The target was antibiotic biosynthesis monooxygenase.

Target sequence: MLVITGFLTFRPEDRDEVLEGLHAVTELSRKDPGCIDYWWAEEIERPNTFRFFEAWESAELFEAHRAMPYEVAFNERYLPKMTGADAHIYTATDRTSAMGS

Starting minibinder: MREEAAALLREKIASAKNEKVRSTMEHMLAFTLQGKKALKPLKSVVGYAKRKFPDDPDIKEVSAAADAYIAAEERS

Structure prediction before any mutation:
Amino acid sequence: MLVITGFLTFRPEDRDEVLEGLHAVTELSRKDPGCIDYWWAEEIERPNTFRFFEAWESAELFEAHRAMPYEVAFNERYLPKMTGADAHIYTATDRTSAMGS
Amino acid sequence: MREEAAALLREKIASAKNEKVRSTMEHMLAFTLQGKKALKPLKSVVGYAKRKFPDDPDIKEVSAAADAYIAAEERS
Repeated sequence: MLVITGFLTFRPEDRDEVLEGLHAVTELSRKDPGCIDYWWAEEIERPNTFRFFEAWESAELFEAHRAMPYEVAFNERYLPKMTGADAHIYTATDRTSAMGS
Repeated sequence: MREEAAALLREKIASAKNEKVRSTMEHMLAFTLQGKKALKPLKSVVGYAKRKFPDDPDIKEVSAAADAYIAAEERS
């Protein structure tokens, strides 16, 4: 199981366009083969900084997601607009509920 | 082989009732249409489809067609 989490920061003037792009890519990515979890959230302390969390069944299925035309198009359009970024990849053995169910 | 696999995928996508099955076949189609450069992601999605939907007859049929296409491309 692969977990990718980090953030992207954008200019305030790009915010509305970025939010539309993030919504669209989220709807598509959640349907991708091997997607366990996928979401974006804005940081409370840093406006226009959006954290993401992705969980994939395998590195191979994450790579297949990265190769989808919609994902390539999203990255080509939005990554050049960012003013800050960081991300880390974690390999996880398993995922279990902390809530008892 | 590629055209044959793509045609079968389009047919099964159009009649698919399960959204996860349809999405899986749509991903197979997207990588099949990209040709030899996308064989690696195609193989990954075919492997996923066989594990997740082992008893789905449409998945079995499209996966067999994709496997034949992959084998043909790897020999050419």

All structures and effects on binding were predicted by computer rather than measured.

## Mutant 1

The binder received Phe31→Tyr + Tyr48→Trp. Phe31, on helix 2, had rested against target Ala64, Ala67 and Met68, and Tyr48, on helix 3, against target Pro33, Gly34 and Leu61. The complex was predicted to be tighter than with the starting design, and this mutant became the baseline.

Both new rings kept those neighbours and added a hydrogen bond, Tyr31 to the backbone of target Ala64 and Trp48 to target Glu57. Binder Val45 now met target Pro33, while polar links to target Lys31 and Glu63 were lost. The larger indole may have covered its patch better, but neither substitution could be credited alone.

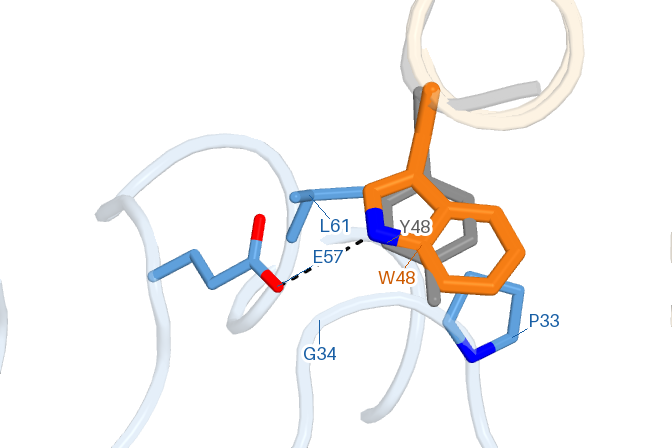
Tyr48→Trp, with the old side chain gray, the new one orange, and target Pro33, Gly34, Glu57 and Leu61 blue. Only one of the repeated predictions is pictured each time, with dashes for its possible hydrogen bonds; the text counts only contacts that most of the models share.

## Mutant 2

Next came His27→Arg + Pro41→Tyr. Binder His27, on helix 2, had hydrogen-bonded to target Asp32 and also touched Pro33 and Met68. Binder Pro41, on helix 3, had touched target Ala64. Bearing these substitutions, the binder was predicted to bind more strongly, and both were carried forward.

Arg27 formed a salt bridge with target Asp32, hydrogen-bonded to the Leu28 backbone and lay along Lys31, Pro33 and Met68. Tyr41 spread across target Glu63, Ala64 and Ala67, and binder Glu19 regained its salt bridge with target Lys31. Charge pairing and broader coverage could both have contributed.

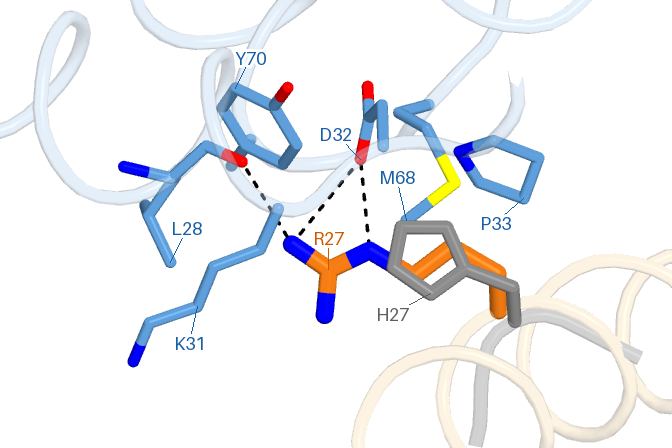
His27→Arg among target Leu28, Lys31, Asp32, Pro33, Met68 and Tyr70.

## Mutant 3

Tyr41→Val + Trp48→Leu replaced two binder rings on helix 3, one lying over target Glu63, Ala64 and Ala67, the other beside target Pro33, Gly34, Glu57 and Leu61. The predicted verdict on this variant was a severely impaired binder, so the baseline stayed.

No reliable bound arrangement emerged. The smaller aliphatic side chains probably could not replace the rings' broad surfaces.

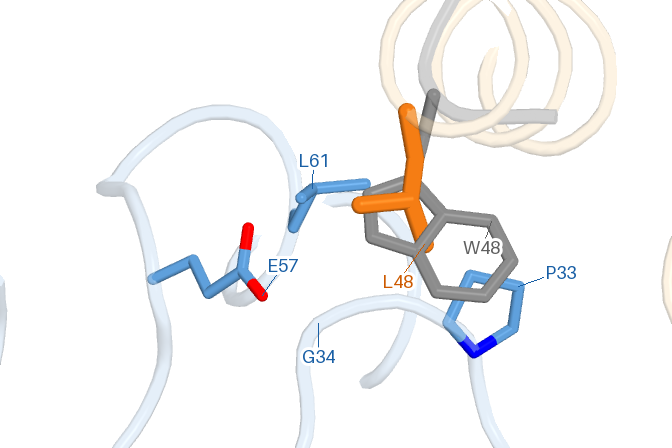
Trp48→Leu beside target Pro33, Gly34, Glu57 and Leu61.

## Mutant 4

Tyr41→Pro + Trp48→Tyr returned the same two binder positions, facing the target patches around Ala64 and Pro33, to their starting residues. The computed effect was to reduce binding greatly, and neither reversion was kept.

Pro41 reached only target Ala64. Tyr48 retained the packing but lacked the hydrogen bond to target Glu57, which instead paired with binder Lys52. That salt bridge apparently did not make up for the losses.

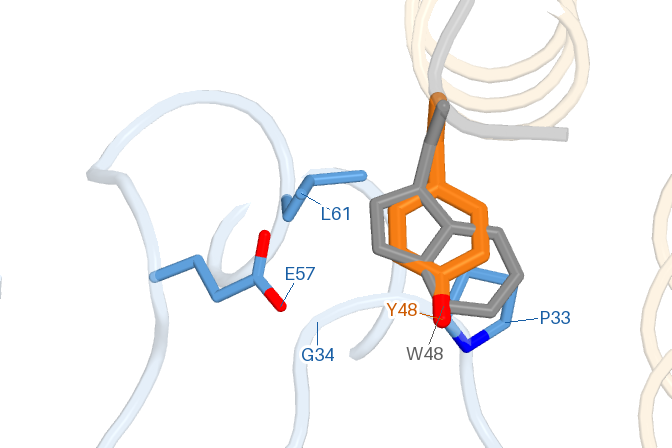
Trp48→Tyr beside target Pro33, Gly34, Glu57 and Leu61.

## Mutant 5

Ala66→Leu altered a residue on binder helix 4 that had made no lasting contact with the target. The modelled complex was about as tight as the baseline's, and Ala66 was retained.

Leucine did not engage the target either, which probably explained why the added bulk mattered so little.

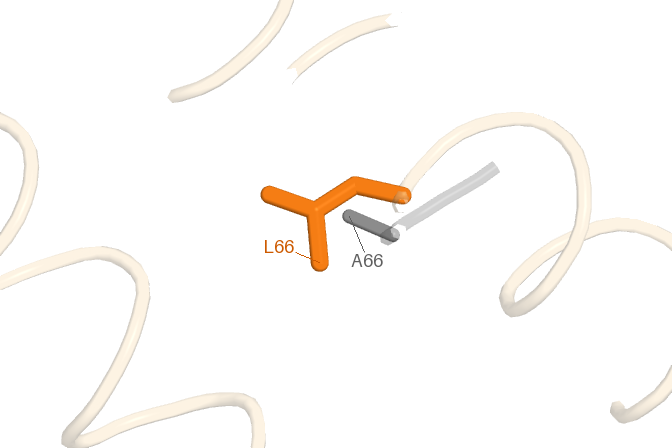
Ala66→Leu, with no target residue near enough to be drawn.

## Mutant 6

Arg27→Met replaced the binder side chain that had paired with target Asp32 and bonded to the Leu28 backbone. With this substitution, the binder was expected to bind far less strongly, and the baseline stood.

The mutant could not be placed on the target with confidence. Methionine is long and flexible but offers neither a charge nor a side-chain hydrogen-bond donor, suggesting that packing alone was insufficient here.

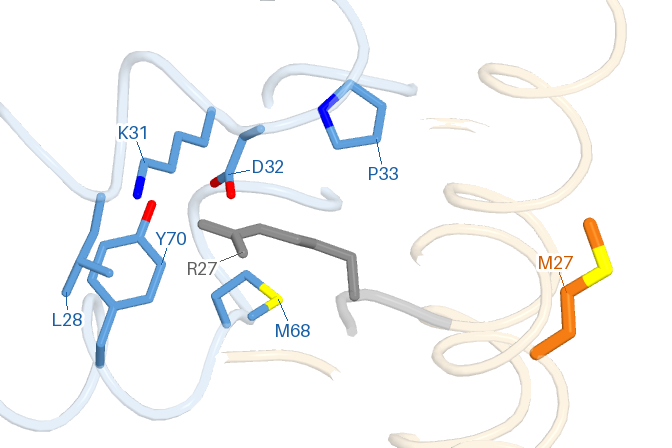
Arg27→Met, overlaid on the baseline complex, with target Leu28, Lys31, Asp32, Pro33 and Met68.

## Mutant 7

Tyr31→Arg changed the binder ring that had covered target Ala64, Ala67 and Met68 and bonded to the Ala64 backbone. The computed verdict was a badly impaired binder, and the substitution was dropped.

Its binding geometry was uncertain. A charged, flexible side chain was probably a poor match for two alanines and a methionine.

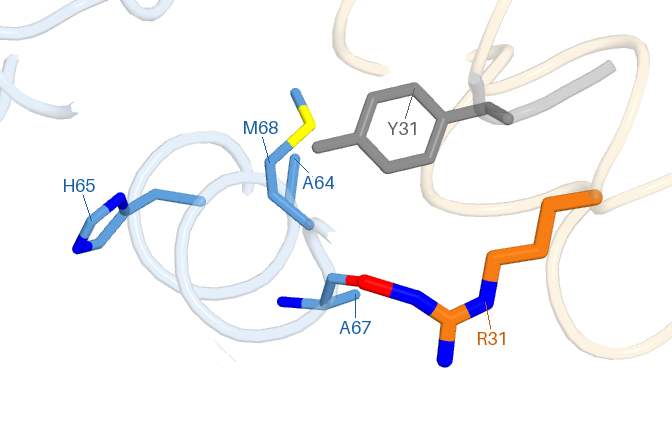
Tyr31→Arg near target Ala64, His65, Ala67 and Met68.

## Mutant 8

Gln34→Phe was made on binder helix 2, where glutamine had only grazed target Ala67 and Pro69. Its predicted effect was to cut binding sharply, so Gln34 stayed.

Phe34 settled against target Pro69, yet this added nonpolar contact brought no net benefit. The contacts did not explain the loss.

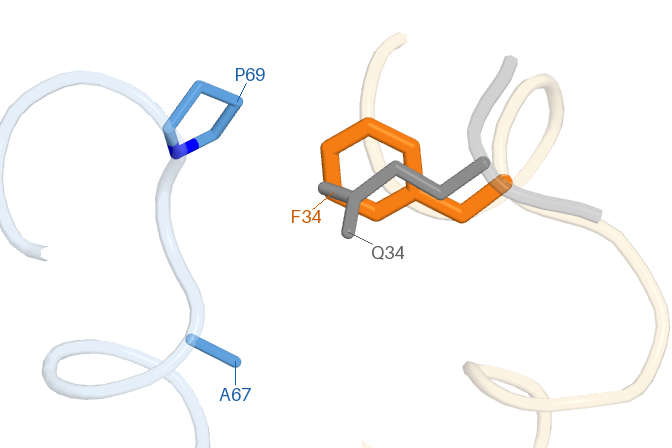
Gln34→Phe near target Ala67 and Pro69.

## Mutant 9

Tyr31→Phe removed the hydroxyl through which the binder had hydrogen-bonded to the backbone of target Ala64. The complex was predicted to be tighter, and this became the baseline, carrying Arg27, Tyr41 and Trp48 with the original Phe31.

The ring still covered target Ala64, Ala67 and Met68, although binder Ala30 lost touch with target Met68. Stripping water from the hydroxyl may have cost more than its hydrogen bond repaid. This also hinted that Trp48 had driven the gain in mutant 1, though the background had since changed.

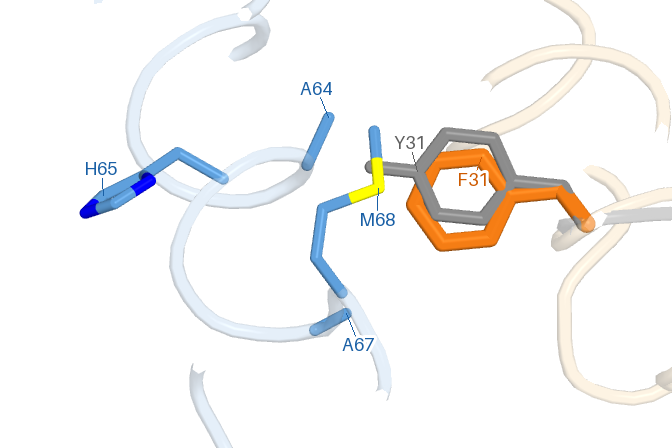
Tyr31→Phe near target Ala64, His65, Ala67 and Met68.

## Mutant 10

Gln34→His + Tyr41→Arg changed one binder residue that had brushed target Ala67 and Pro69 and another that had covered target Glu63, Ala64 and Ala67. Bearing both, the binder was predicted to bind much less strongly, and neither was kept.

No dependable complex was modelled. Arginine might have paired with target Glu63, but any such benefit seemed outweighed, whether by losing the ring or by introducing His34.

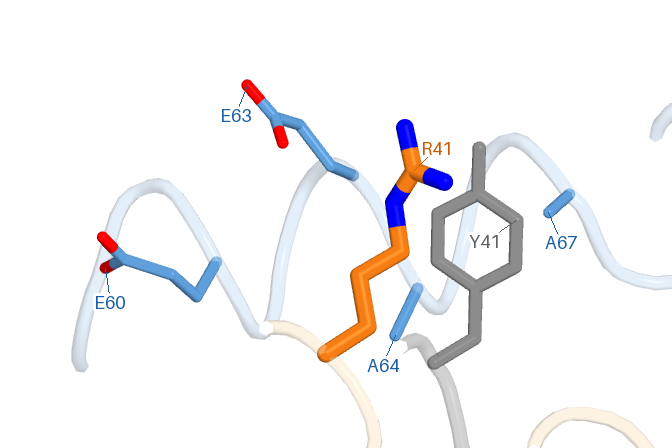
Tyr41→Arg near target Glu60, Glu63, Ala64 and Ala67.

## Mutant 11

Gly47→Arg added a side chain on binder helix 3, at a position with no persistent target contact. The predicted verdict was an equivalent binder, and the baseline was unchanged.

Arg47 found no steady partner on the target. Binder Arg51 gained a salt bridge with target Glu57, perhaps too exposed to water to add much.

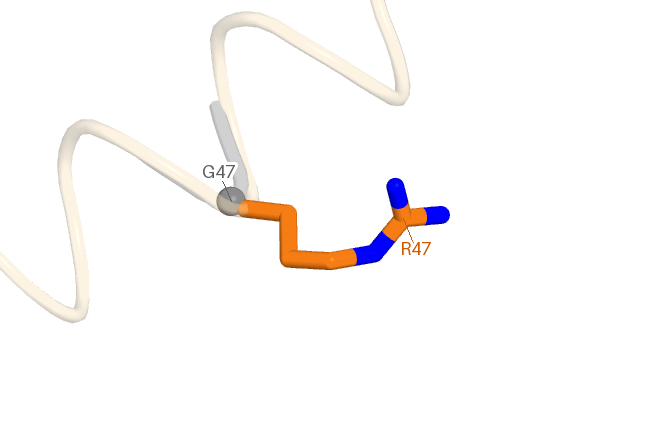
Gly47→Arg, with no target residue within drawing range.

## Mutant 12

Tyr41→Ala removed the binder ring spanning target Glu63, Ala64 and Ala67. Relative to the baseline, its computed effect was to reduce binding, and Tyr41 was kept.

Ala41 touched only target Ala64, while binder Ser44 came against target Glu60. This single substitution suggested that the ring's wider coverage of the target helix mattered in its own right.

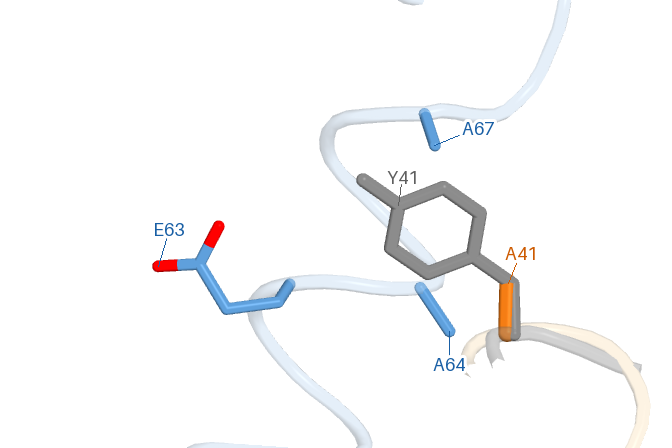
Tyr41→Ala facing target Glu63, Ala64 and Ala67.

## Mutant 13

Glu19→Ser, on binder helix 2, replaced the salt-bridge partner of target Lys31. The predicted complex was essentially as tight as before, and the baseline kept Glu19.

Ser19 made no stable contact with the target. The bridge therefore seemed dispensable, as surface ion pairs competing with water often are.

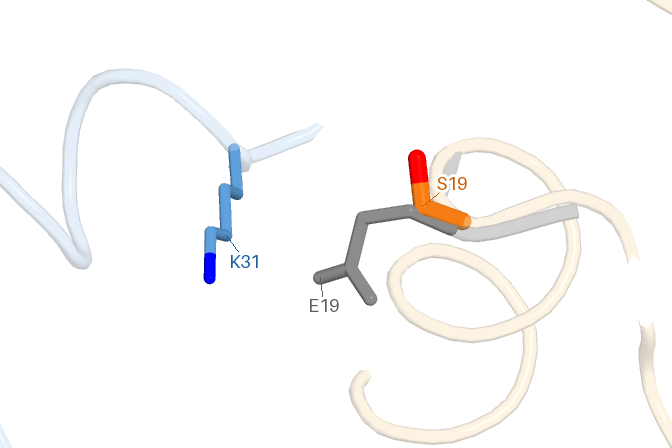
Glu19→Ser near target Lys31.

## Mutant 14

Tyr41→Ile put a branched aliphatic residue where the binder's ring had met target Glu63, Ala64 and Ala67. With it, the binder was expected to bind far less strongly, and it was discarded.

Its placement on the target was unresolved. Hydrophobicity alone evidently did not replace tyrosine. Since alanine had cost less, branching close to the backbone may have added a problem of fit or helix stability.

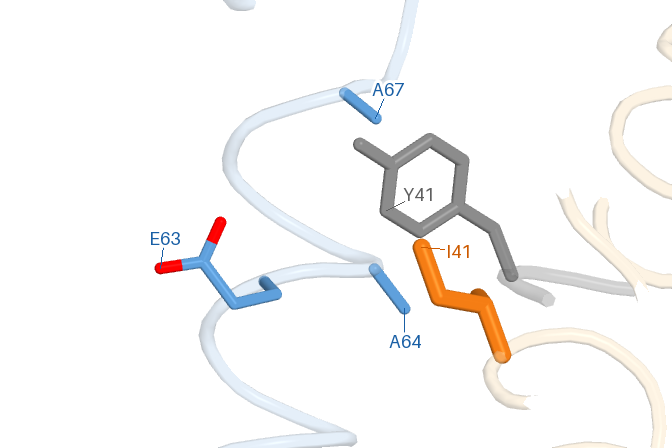
Tyr41→Ile facing target Glu63, Ala64 and Ala67.

## Mutant 15

Trp48→Leu was tried alone, replacing the binder indole that had covered target Pro33, Gly34 and Leu61 and bonded to Glu57. The computed verdict was a greatly impaired binder, so Trp48 remained.

Leu48 kept the three packing partners but lost the hydrogen bond. Binder Arg27 no longer lay against target Lys31 and Pro33, and binder Val45 also left Pro33. New contacts from binder Ser23, Arg27 and Ala30 did not compensate. The indole probably helped seat the surrounding interface as well as supplying its own contacts.

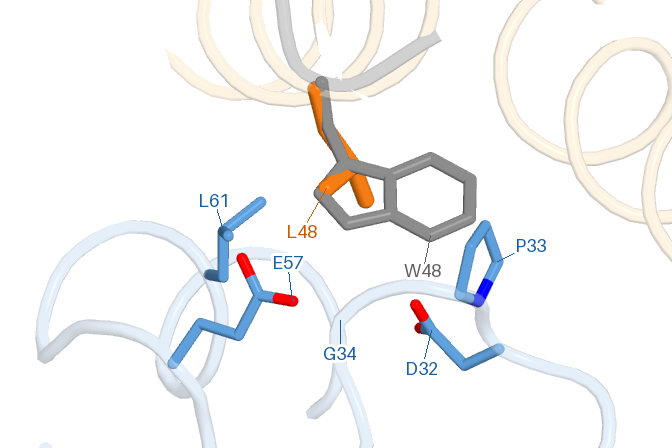
Trp48→Leu beside target Asp32, Pro33, Gly34, Glu57 and Leu61.

## Mutant 16

Arg27→Lys + Gln34→Phe changed the binder's link to target Asp32 and Leu28 and its glancing contact with target Ala67 and Pro69. The predicted effect was to reduce binding steeply, and the baseline held.

Lys27 preserved the salt bridge to target Asp32 but not the bond to the Leu28 backbone, and Phe34 had no consistent target contact. Because Gln34→Phe had been very damaging alone, the cost of lysine could not be separated out.

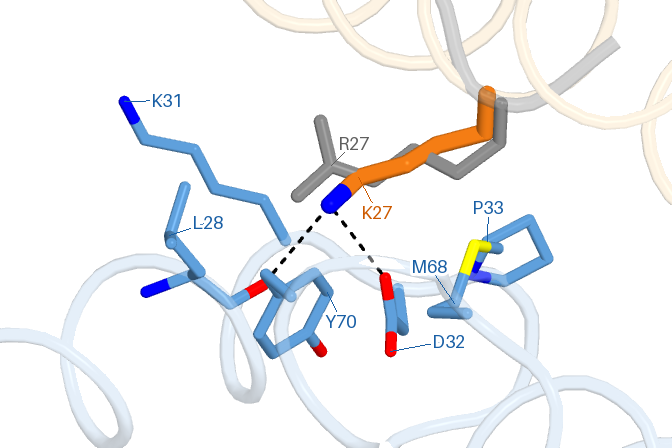
Arg27→Lys among target Leu28, Lys31, Asp32, Pro33 and Met68.

## Mutant 17

Val45→Glu altered the residue on binder helix 3 that had leaned on target Pro33. The complex was predicted to be far looser, and Val45 was retained.

No trustworthy bound structure resulted. A carboxylate was probably costly to bury against proline, and nearby target Asp32 may have repelled it.

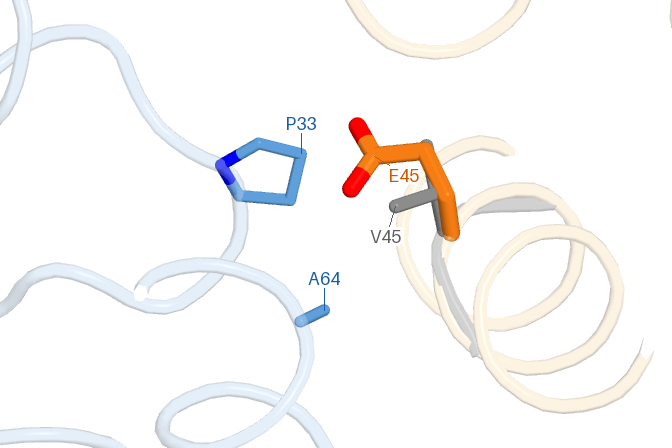
Val45→Glu, overlaid on the baseline complex, with target Pro33 and Ala64.

## Mutant 18

Glu19→Asp + Arg27→Phe changed the binder's salt-bridge partners for target Lys31 and Asp32, respectively. Bearing this pair, the binder was computed to bind much less strongly, and it was set aside.

Asp19 scarcely reached target Lys31. Phe27 touched target Asp32, Pro33, Ala64, His65 and Met68 but made neither of arginine's polar bonds, and binder Val45 lost target Pro33. As Glu19 had appeared dispensable, losing arginine was the likelier cause.

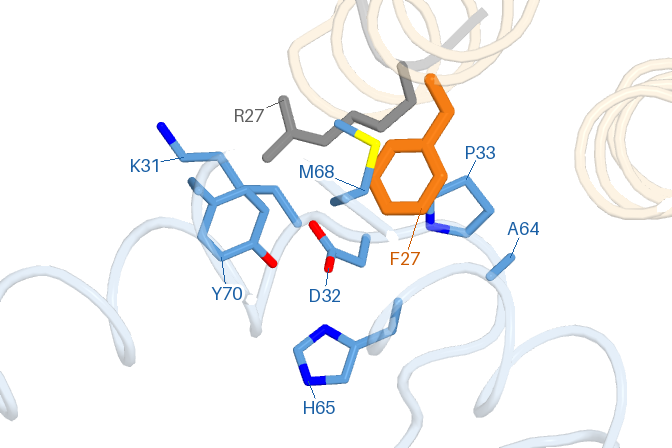
Arg27→Phe among target Lys31, Asp32, Pro33, Ala64, His65 and Met68.

## Mutant 19

Arg27→Thr put a short polar residue where the binder had reached target Leu28, Lys31, Asp32, Pro33 and Met68. The predicted verdict was a severely impaired binder, and Arg27 stayed.

The binder's position could not be established. Threonine can hydrogen-bond, but it is uncharged and was probably too short to span target Asp32 and Leu28.

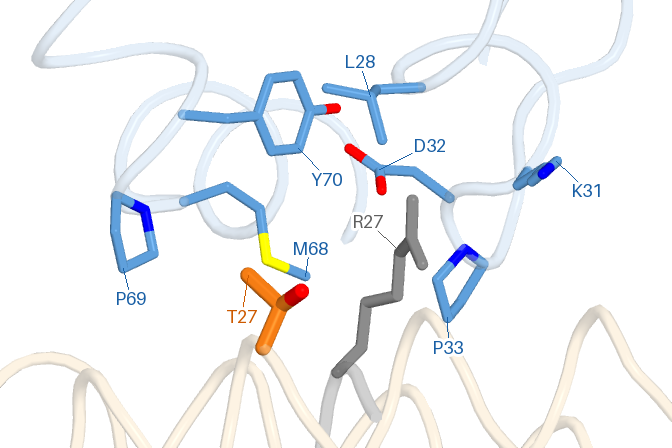
Arg27→Thr, overlaid on the baseline complex, with target Leu28, Lys31, Asp32, Pro33 and Met68.

## Final design

The best design was mutant 9, predicted to bind far better than the start, with a confidently modelled interface. Its net substitutions were His27→Arg + Pro41→Tyr + Tyr48→Trp.

Final sequence: MREEAAALLREKIASAKNEKVRSTMERMLAFTLQGKKALKYLKSVVGWAKRKFPDDPDIKEVSAAADAYIAAEERS

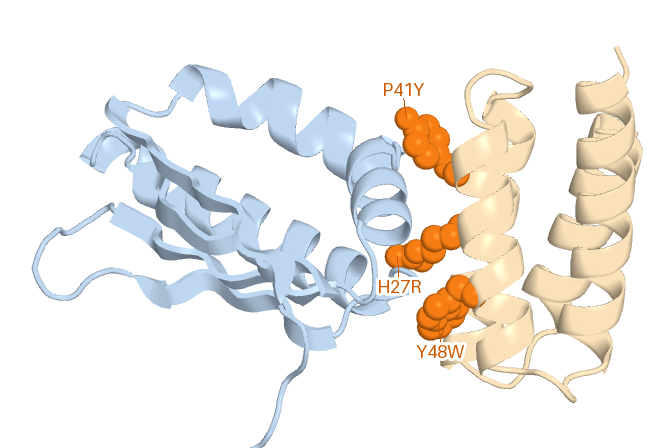
The whole final complex, with the target pale blue, the binder pale orange and the side chains that differ from the start as orange spheres.

The predictions favored an interface carried by binder positions 27 and 31 on helix 2 and 41, 45 and 48 on helix 3. Position 27 did best with arginine, long and positive enough to engage both target Asp32 and the Leu28 backbone. Position 31 preferred a plain phenyl ring over target Ala64, Ala67 and Met68. On helix 3, the favored residues were tyrosine at 41 across target Glu63, Ala64 and Ala67, nonpolar valine at 45 against target Pro33, and tryptophan at 48, covering target Pro33, Gly34 and Leu61 while bonding to Glu57.

The single substitutions tried at binder positions 19, 47 and 66 made little computed difference. The predictions argued against uncharged residues at 27, a hydroxyl or positive charge at 31, phenylalanine at 34, an acid at 45, and exchanging the rings at 41 or 48 for smaller aliphatic side chains.